# A minibinder on the helix and strand face of an acetyltransferase

The surface covered by the binder lay on a ribosomal-protein-alanine N-acetyltransferase from an Acetobacteraceae bacterium. It combined helices with neighbouring strands and a loop, and mixed hydrophobic with charged side chains. All structures and outcomes were computed, with no binding measured in an experiment.

Target sequence: MILKSEVEKEKRIMRPICMAHVPLLALIDEKCFASDLCWSADLFRSVLETGGWGEFLMLAEMPIGFYLCRSVAGETEILTLGILPEFQGKGLGKYLMESLFKGAKSYKAEEIFLEVEESNFAARRLYQNSGFKILGRRADYYGKGRDAFVMGFRPVWPE

Starting binder, 63 residues: MREFRWESLSEIIQEALRRLLEGEEGERAEQLYEVIAAYLELQYGIEVDDIEELKRILREAMA

The two are predicted to dock like this:
Amino acid sequence: MILKSEVEKEKRIMRPICMAHVPLLALIDEKCFASDLCWSADLFRSVLETGGWGEFLMLAEMPIGFYLCRSVAGETEILTLGILPEFQGKGLGKYLMESLFKGAKSYKAEEIFLEVEESNFAARRLYQNSGFKILGRRADYYGKGRDAFVMGFRPVWPE
Amino acid sequence: MREFRWESLSEIIQEALRRLLEGEEGERAEQLYEVIAAYLELQYGIEVDDIEELKRILREAMA
């Protein structure tokens, strides 16, 4: 864990995701999520080709997390968000959400929403602490018996 | 000249670099190239068009 310790001393930076990054993004996603929840590289490409936007979370020179969103007509959807397991529980989710909100502000979001698996308590807590509320539930969204909560947030953008 | 810090890369990128420098070929090399090219663009803004260009850049960075 020497590399992790040294990286924790380095500056946090957010870098925009582009099409050239998809192979790396897919690899990081695979390390963040179970195999049945991972996105394929083709899905990442499709999202980016249709106006998806997001950033990598960098510690020093190492990409350790990411988020990807879609924005249409004042609505921003968080499509996916992940942080490598060895970097979780260190306040980095809040840092990533703050950068995501800056992006949503530039798209003039009036509402930000997402789906999250009911059993994903860590992600639900992150979103609730960021101001998201549960708006509803979608049965079997992640497979039989695996429901999703729909969560939403109406930001008030500071000056 | 920017110094290449081996220990500052993720284990996956470091292993990919090692395998390409050791002569990995075929489909596996193409996969390794794609990951490294993505990292180089993300971190350094280097556009990599093919595997020979990537090898040239790596040789220059390690010299």
């Amino acid at each position: 864990m020497i590399l992790k310790s040294e990286v924790e001393k380095e500056k946090r930076i957010m870098r925009p995701i582009c099409m050239a990054h998809v192979p790396l993004l897919a690899l990081i996603d695979e390390k963040c999520f179970a195999s049945d929840l991972c996105w394929s590289a083709d899905l990442f490409r499709s999202v980016l080709e249709t106006g998806g936007w997001g950033e990598f979370l960098m510690l020093a020179e190492m990409p350790i997390g990411f988020y990807l969103c879609r924005s249409v007509a004042g609505e921003t959807e968080i499509l996916t968000l992940g942080i490598l397991p060895e970097f979780q529980g260190k306040g980095l989710g809040k840092y990533l959400m703050e950068s995501l909100f800056k992006g949503a502000k530039s798209y003039k979001a009036e509402e930000i929403f997402l789906e999250v698996e009911e059993s994903n308590f860590a992600a639900r807590r992150l979103y609730q602490n960021s101001g998201f509320k549960i708006l509803g539930r979608r049965a079997d969204y992640y497979g039989k018996g695996r429901d999703a909560f729909v969560m939403g947030f109406r930001p008030v953008w500071p000056e | 000249m920017r110094e290449f810090r081996w220990e500052s890369l993720s284990e996956i990128i470091q292993e990919a670099l090692r395998r390409l420098l050791e002569g990995e070929e075929g489909e596996r090399a193409e996969q390794l190239y794609e990951v490294i090219a993505a990292y180089l663009e993300l971190q350094y803004g280097i556009e990599v068009d093919d595997i020979e260009e990537l090898k040239r850049i790596l040789r220059e960075a390690m010299a």

Initially, the binder's helix 2 lay against target His21, Pro23 and Leu24 and reached target Arg15, Phe56, Met58, Glu61 and Pro63. Helix 1 touched target Leu27, Lys31 and Met62. Each variant was made from, and compared with, the working design, meaning the best one so far. Mutated positions always belong to the binder.

## The first loop and the two helices

The sequence containing leucine in place of Ser8, in the first loop, and methionine in place of Glu34, in helix 2, was predicted to bind about as tightly as the start. The pose shifted, and Leu8 met target Ile2, whereas serine had grazed target Glu61. Met34 rested on target Pro23 as glutamate had, suggesting that this contact needed no charge. Neither mutation was kept.

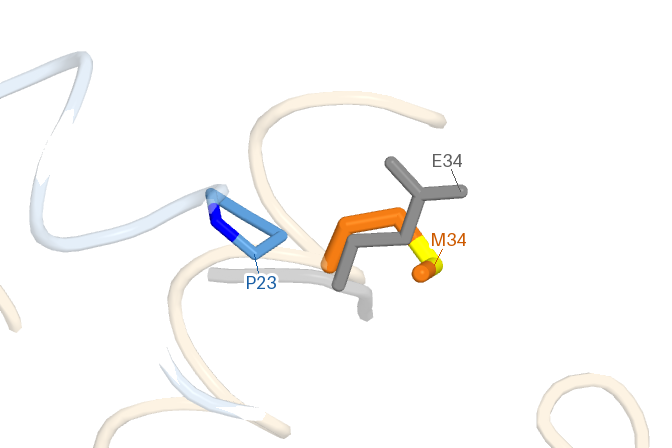
Methionine in place of Glu34 beside target Pro23, with the old side chain gray, the new one orange and target residues blue. Here and below, any dashes link polar atoms that lie close in one sampled model; a bond that most other predictions lack is treated as absent in the text.

The variant with serine in place of Ala38 and valine in place of Gln43, both in helix 2, was a stronger binder in the prediction and became the working design. Ser38 retained alanine's packing on target His21 and Leu24, and its small polar side chain plausibly suited the target backbone, where it added a hydrogen bond at Ala20. Val43 gave up glutamine's hydrogen bond to target Arg15 but stayed against target Glu61. Neither mutation could be credited alone.

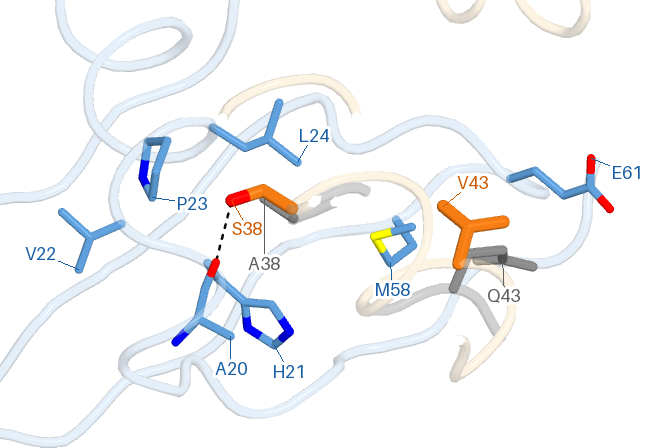
Serine in place of Ala38 and valine in place of Gln43, with target Ala20, His21, Leu24 and Glu61.

When leucine in place of loop residue Glu7 and phenylalanine in place of helix 1 residue Ser10 were introduced, predicted binding improved, and both were carried forward. Neither old residue had a steady contact in the working design. Now the Leu7 backbone hydrogen-bonded to target Lys31, and Phe10 packed on target Met62. The pose shifted, bringing binder Met1 and Leu9 onto target Leu27 and drawing binder Val35 away, so the gain may have reflected the overall fit.

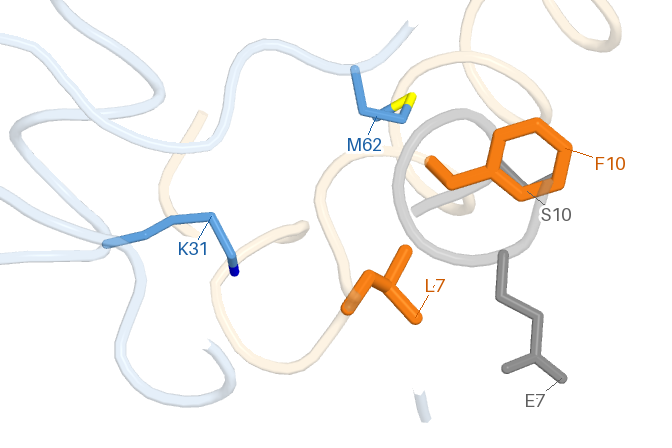
Phenylalanine in place of Ser10 and leucine in place of Glu7, with target Lys31 and Met62.

## The latter part of helix 2

The sequence containing leucine in place of Glu41 and tryptophan in place of Val43 was predicted to bind far more loosely and was dropped. Glu41 had hydrogen-bonded to target His21, while Val43 had touched target Glu61 and bonded to target Arg15 through its backbone. The variant could not be placed reliably, leaving the lost polar group and the added bulk as possible causes.

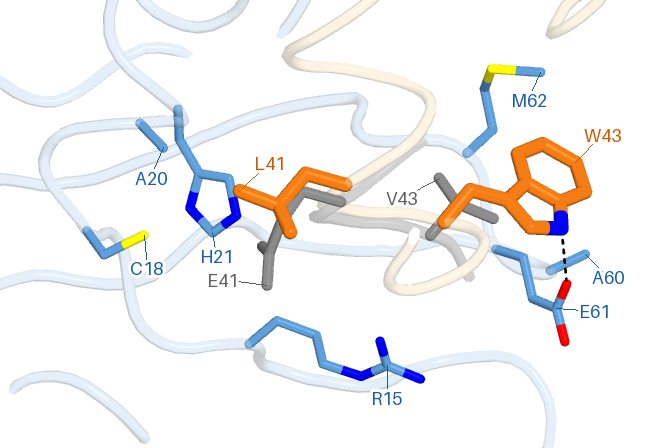
Tryptophan in place of Val43 and leucine in place of Glu41, with target Arg15, His21 and Glu61.

The variant with glycine in place of loop residue Trp6, glutamine in place of Glu30 and phenylalanine in place of Tyr39 was a stronger predicted binder and became the working design. Binder positions 6 and 30 had no steady contact before or after. Phe39 kept a ring on the hydrophobic target Leu24 and Met62 but lost tyrosine's hydrogen bond to the backbone of target Glu61. Binder Val35 gained packing on target Pro23, and binder Leu42 on target Leu24, but other contacts vanished, and the gain had no clear explanation.

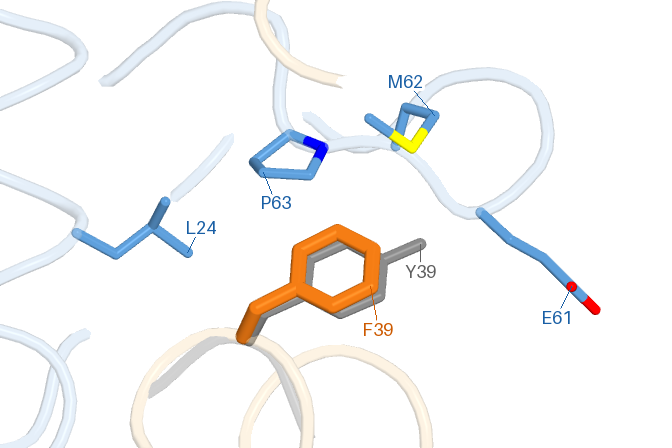
Phenylalanine in place of Tyr39, with target Leu24, Glu61, Met62 and Pro63.

When methionine in place of Phe39 and asparagine in place of Leu42 were introduced, computed binding weakened greatly, and both were discarded. No dependable pose emerged. Phe39 had covered target Leu24 and Met62, and Leu42 had nestled among target Arg15, His21, Leu24, Phe56, Met58 and Pro63. A polar amide probably suited that largely hydrophobic pocket poorly, though losing the ring may also have mattered.

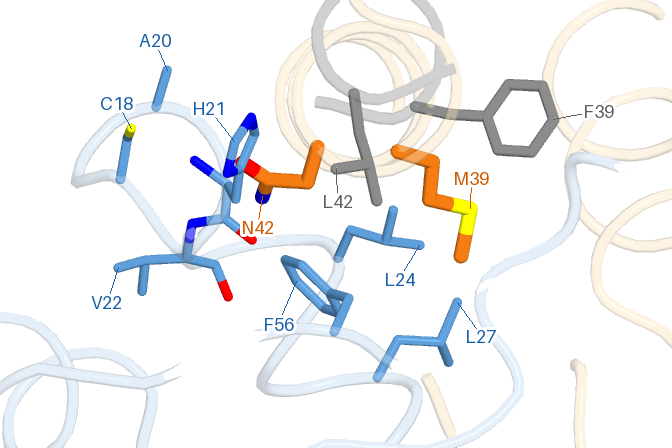
Asparagine in place of Leu42 and methionine in place of Phe39, overlaid on the earlier pose, with target His21, Leu24 and Phe56.

The sequence containing valine in place of Leu42 and asparagine in place of Val43 was modelled as binding much more loosely and was not retained. The shorter Val42 still touched target His21, Leu24 and Phe56 but no longer packed on target Arg15, Met58 or Pro63. Asn43 traded packing on target Glu61 for a hydrogen bond to its backbone. The pocket apparently needed leucine's reach as well as its hydrophobicity.

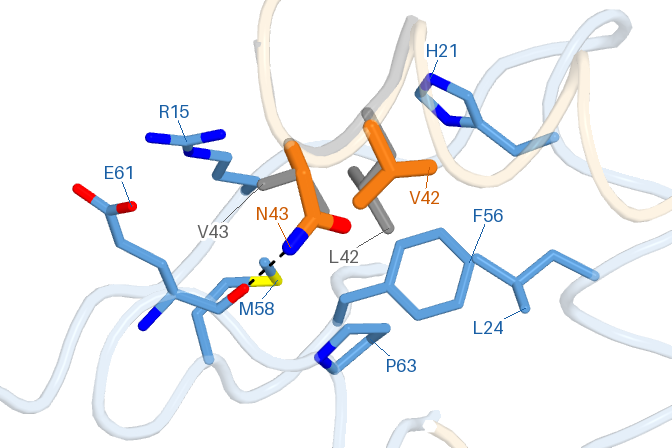
Valine in place of Leu42 and asparagine in place of Val43, with target Arg15, Phe56, Met58, Glu61 and Pro63.

The variant with valine in place of helix 1 residue Ile12 and tyrosine in place of Phe39 was about equal to the working design in predicted binding, so nothing changed. Val12 held target Leu27 but lost target Lys31. Tyr39 restored the hydrogen bond to the backbone of target Glu61 and added packing on target Pro63. Either aromatic ring seemed to serve, with the hydroxyl optional.

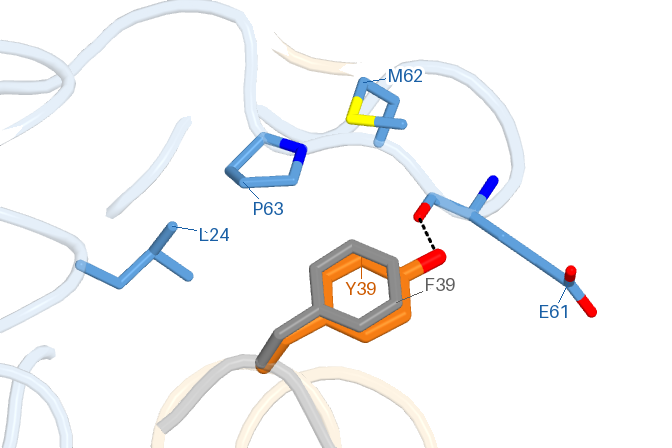
Tyrosine in place of Phe39, with target Leu24, Glu61, Met62 and Pro63.

When valine in place of Phe39 and methionine in place of Val43 were introduced, predicted binding fell sharply, and the pair was set aside. Val39 reached target Leu24 but not Met62. Met43 moved from target Glu61 onto Met62 and Pro63, losing its backbone bond to target Arg15. Its new packing apparently could not make up for the missing ring and hydrogen bond.

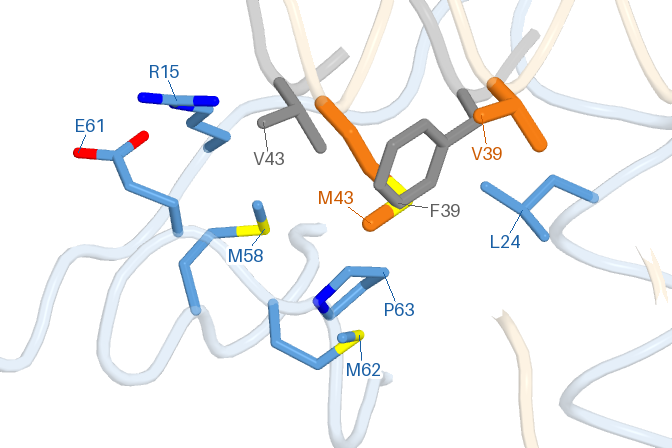
Methionine in place of Val43 and valine in place of Phe39, with target Arg15, Leu24, Glu61, Met62 and Pro63.

## Around target His21, Pro23 and Met62

The sequence containing aspartate in place of Glu22, histidine in place of Glu41 and glutamate in place of Asp49 bound with essentially unchanged tightness in the model and was not adopted. Binder positions 22, in helix 1, and 49, in a loop, had no steady target contact in either form. His41 preserved the hydrogen bond to target His21, as another polar side chain could, and added packing there and on target Ala20.

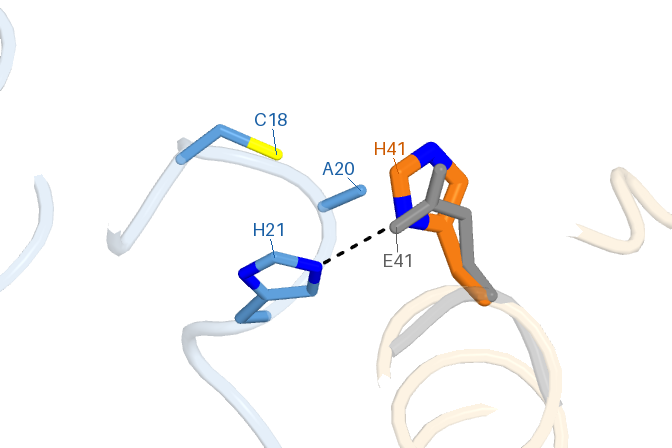
Histidine in place of Glu41, with target Cys18, Ala20 and His21.

The variant with tryptophan in place of Glu34 and glutamine in place of Val43 was a much weaker predicted binder and was dropped. Trp34 stayed on target Pro23 and Gln43 on target Glu61, but the backbone bond from position 43 to target Arg15 disappeared. Binder Val35 and Leu42 also lost some packing. Either larger side chain may have disturbed the seating of helix 2.

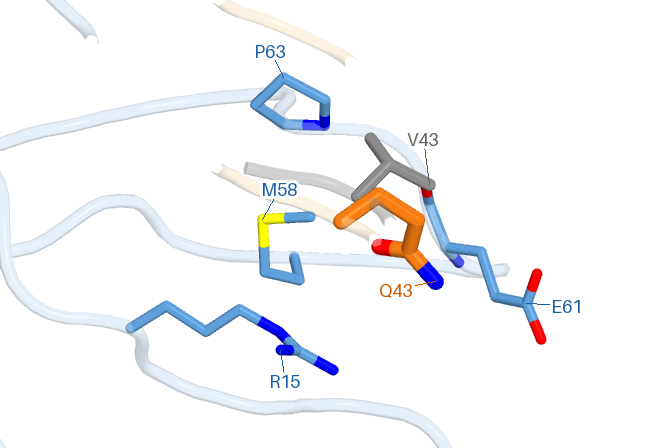
Glutamine in place of Val43, with target Arg15, Met58, Glu61 and Pro63.

When tryptophan in place of Gly6 and lysine in place of Phe10 were introduced, predicted binding was left essentially unchanged, and neither was kept. Position 6 still lacked a steady contact, and Lys10 only brushed target Met62, as Phe10 by then did. Such glancing contact probably explained why a charge could replace a ring.

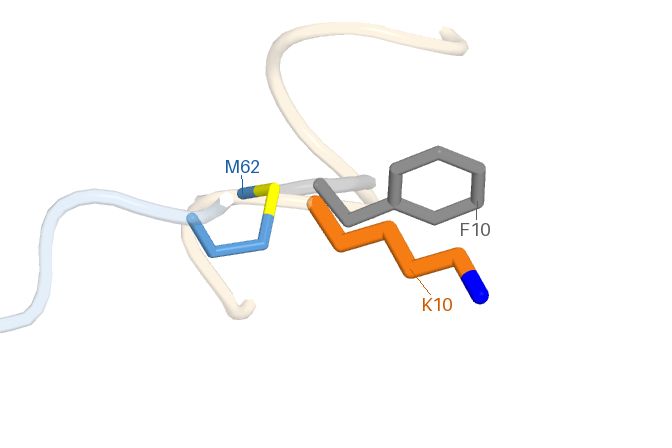
Lysine in place of Phe10 beside target Met62.

The sequence containing threonine in place of Ser8, histidine in place of Glu41 and glutamate in place of Asp49 was expected to bind about as tightly as the working design, which stayed. Thr8 packed on target Glu86, where serine had only skimmed target Lys31 and Glu86, and position 49 made no steady contact. His41 again kept the bond to target His21, with extra packing that brought no evident benefit.

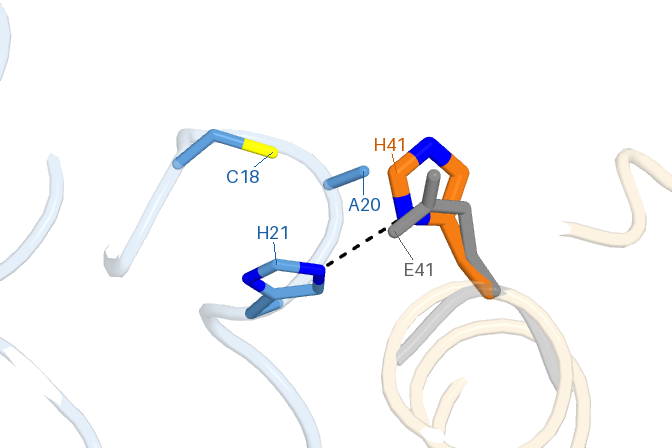
Histidine in place of Glu41 near target Cys18, Ala20 and His21.

## Helix 1 and the contacts of helix 2

The variant with leucine in place of Met1, at the amino terminus, and tyrosine in place of Ile12 was little different in predicted binding and was not carried forward. Leu1 lost methionine's contact with target Leu27. Tyr12 kept that contact but released target Lys31, and binder Ser38 lost some backbone partners. As with valine earlier, covering target Leu27 seemed sufficient at position 12.

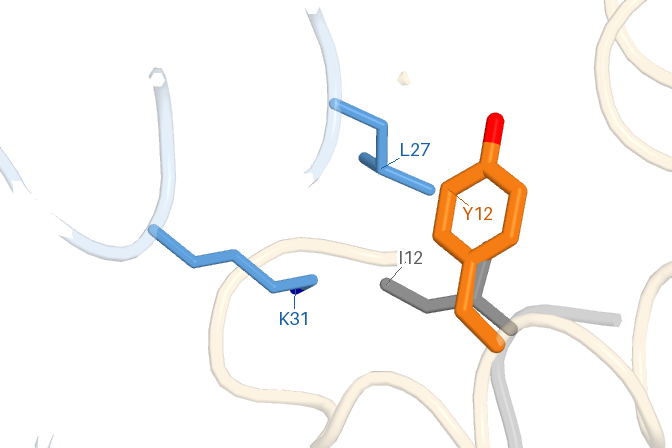
Tyrosine in place of Ile12, with target Leu27 and Lys31.

When tyrosine in place of Leu9 and phenylalanine in place of Ser38 were introduced, computed binding was greatly weakened, and both were rejected. Leu9 had sat among target Leu27, Ile28, Met62 and Pro63, and Ser38 had hydrogen-bonded to the target backbone at Ala20, His21 and Leu24. The variant had no trustworthy pose, but a ring could plausibly have crowded either site.

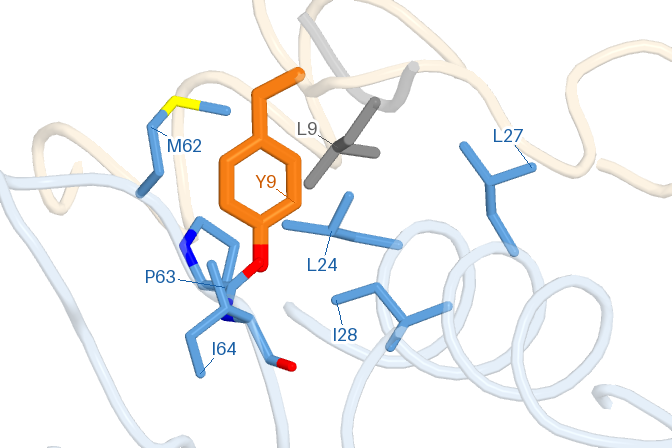
Tyrosine in place of Leu9, superimposed on the earlier pose, with target Leu27, Ile28, Met62 and Pro63.

The sequence containing leucine in place of Ile12, leucine in place of Ser38 and serine in place of Glu41 was predicted to bind far more loosely and was discarded. Its placement was too uncertain to assign contacts. Position 12 had tolerated other sizes, so suspicion fell on a bulky, nonpolar Leu38 facing the target backbone, or on a Ser41 perhaps too short to reach target His21.

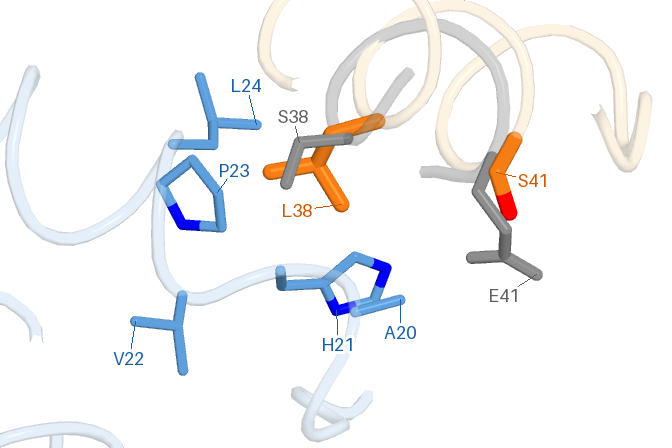
Leucine in place of Ser38 and serine in place of Glu41, with target Ala20, His21, Pro23 and Leu24.

The variant with tryptophan in place of Val43 and phenylalanine in place of Tyr44, in helix 2, was a far weaker binder in the model and was not kept. Trp43 packed on target Glu61 and Met62 but lost the backbone bond to target Arg15. Phe44 lacked even tyrosine's faint contact with target Glu61. The result fitted a preference for compact valine at position 43, without isolating it.

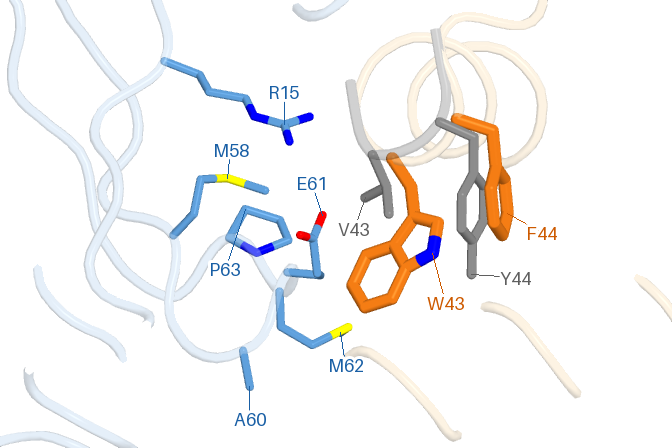
Tryptophan in place of Val43 and phenylalanine in place of Tyr44, with target Arg15, Glu61 and Met62.

When lysine in place of Leu7 and isoleucine in place of Leu9 were introduced, predicted binding stayed about the same, as did the working design. Lys7 retained the bond to target Lys31, which came from the backbone and so needed no particular side-chain group. Ile9, similar to leucine in size and hydrophobicity, kept target Leu27, Ile28 and Met62 while exchanging Pro63 for Lys31.

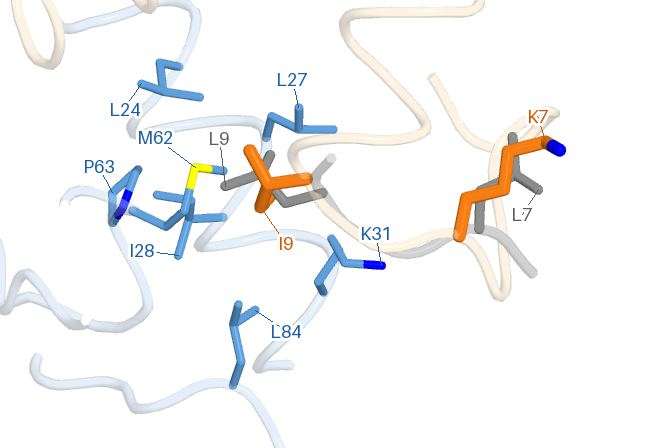
Isoleucine in place of Leu9 and lysine in place of Leu7, with target Leu27, Ile28, Lys31, Met62 and Pro63.

The sequence containing isoleucine in place of Leu7, valine in place of Phe10 and tryptophan in place of Tyr44 was predicted to bind more loosely and was dropped. Val10 packed on target Met62, but Trp44 made no steady contact and Ile7 lost the backbone bond to target Lys31. Binder Leu9 also left target Leu27 and Ile28. Branching close to the backbone at positions 7 and 10 may have reshaped this segment.

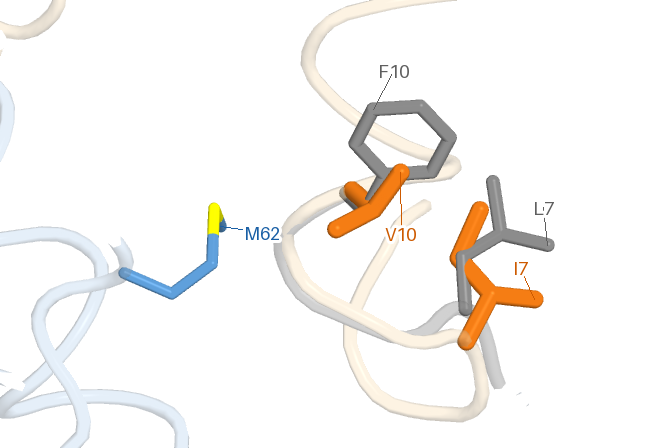
Isoleucine in place of Leu7 and valine in place of Phe10, with target Met62.

## The whole interface

The best design carried Gly6, Leu7, Phe10, Gln30, Ser38, Phe39 and Val43. It was predicted to bind far better than the start, with a confidently modelled interface.

Final binder: MREFRGLSLFEIIQEALRRLLEGEEGERAQQLYEVIASFLELVYGIEVDDIEELKRILREAMA

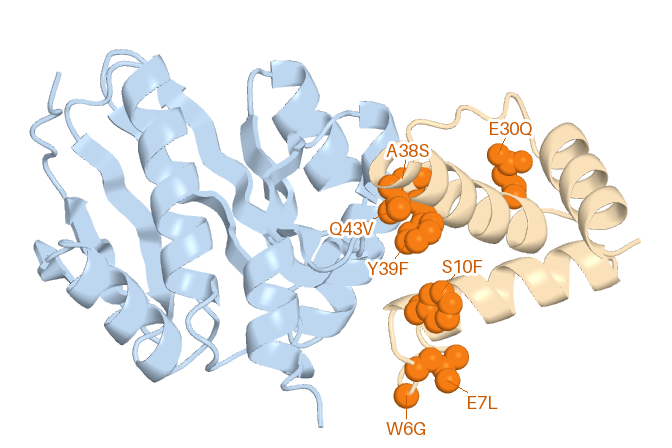
The final complex, with the target pale blue, the binder pale orange and side chains that differ from the start as orange spheres.

Because mutations always came in groups, preferences at single positions remained inferences. The predictions favored a hydrophobic core: leucine at binder position 42, filling the pocket around target Phe56 and Met58; phenylalanine or tyrosine at 39, over target Leu24 and Met62; and leucine or isoleucine at 9, against target Leu27 and Ile28. Around it they favored small serine at 38 against the target backbone, glutamate or histidine at 41 for target His21, and valine at 43 beside target Arg15 and Glu61. At position 7, leucine and lysine both preserved the backbone bond to target Lys31. Positions 6, 8, 10 and 12 accepted varied side chains.

The predictions argued against bulk at 38, a shorter or polar residue at 42, loss of the ring at 39 and larger replacements for Val43, even when those made new contacts.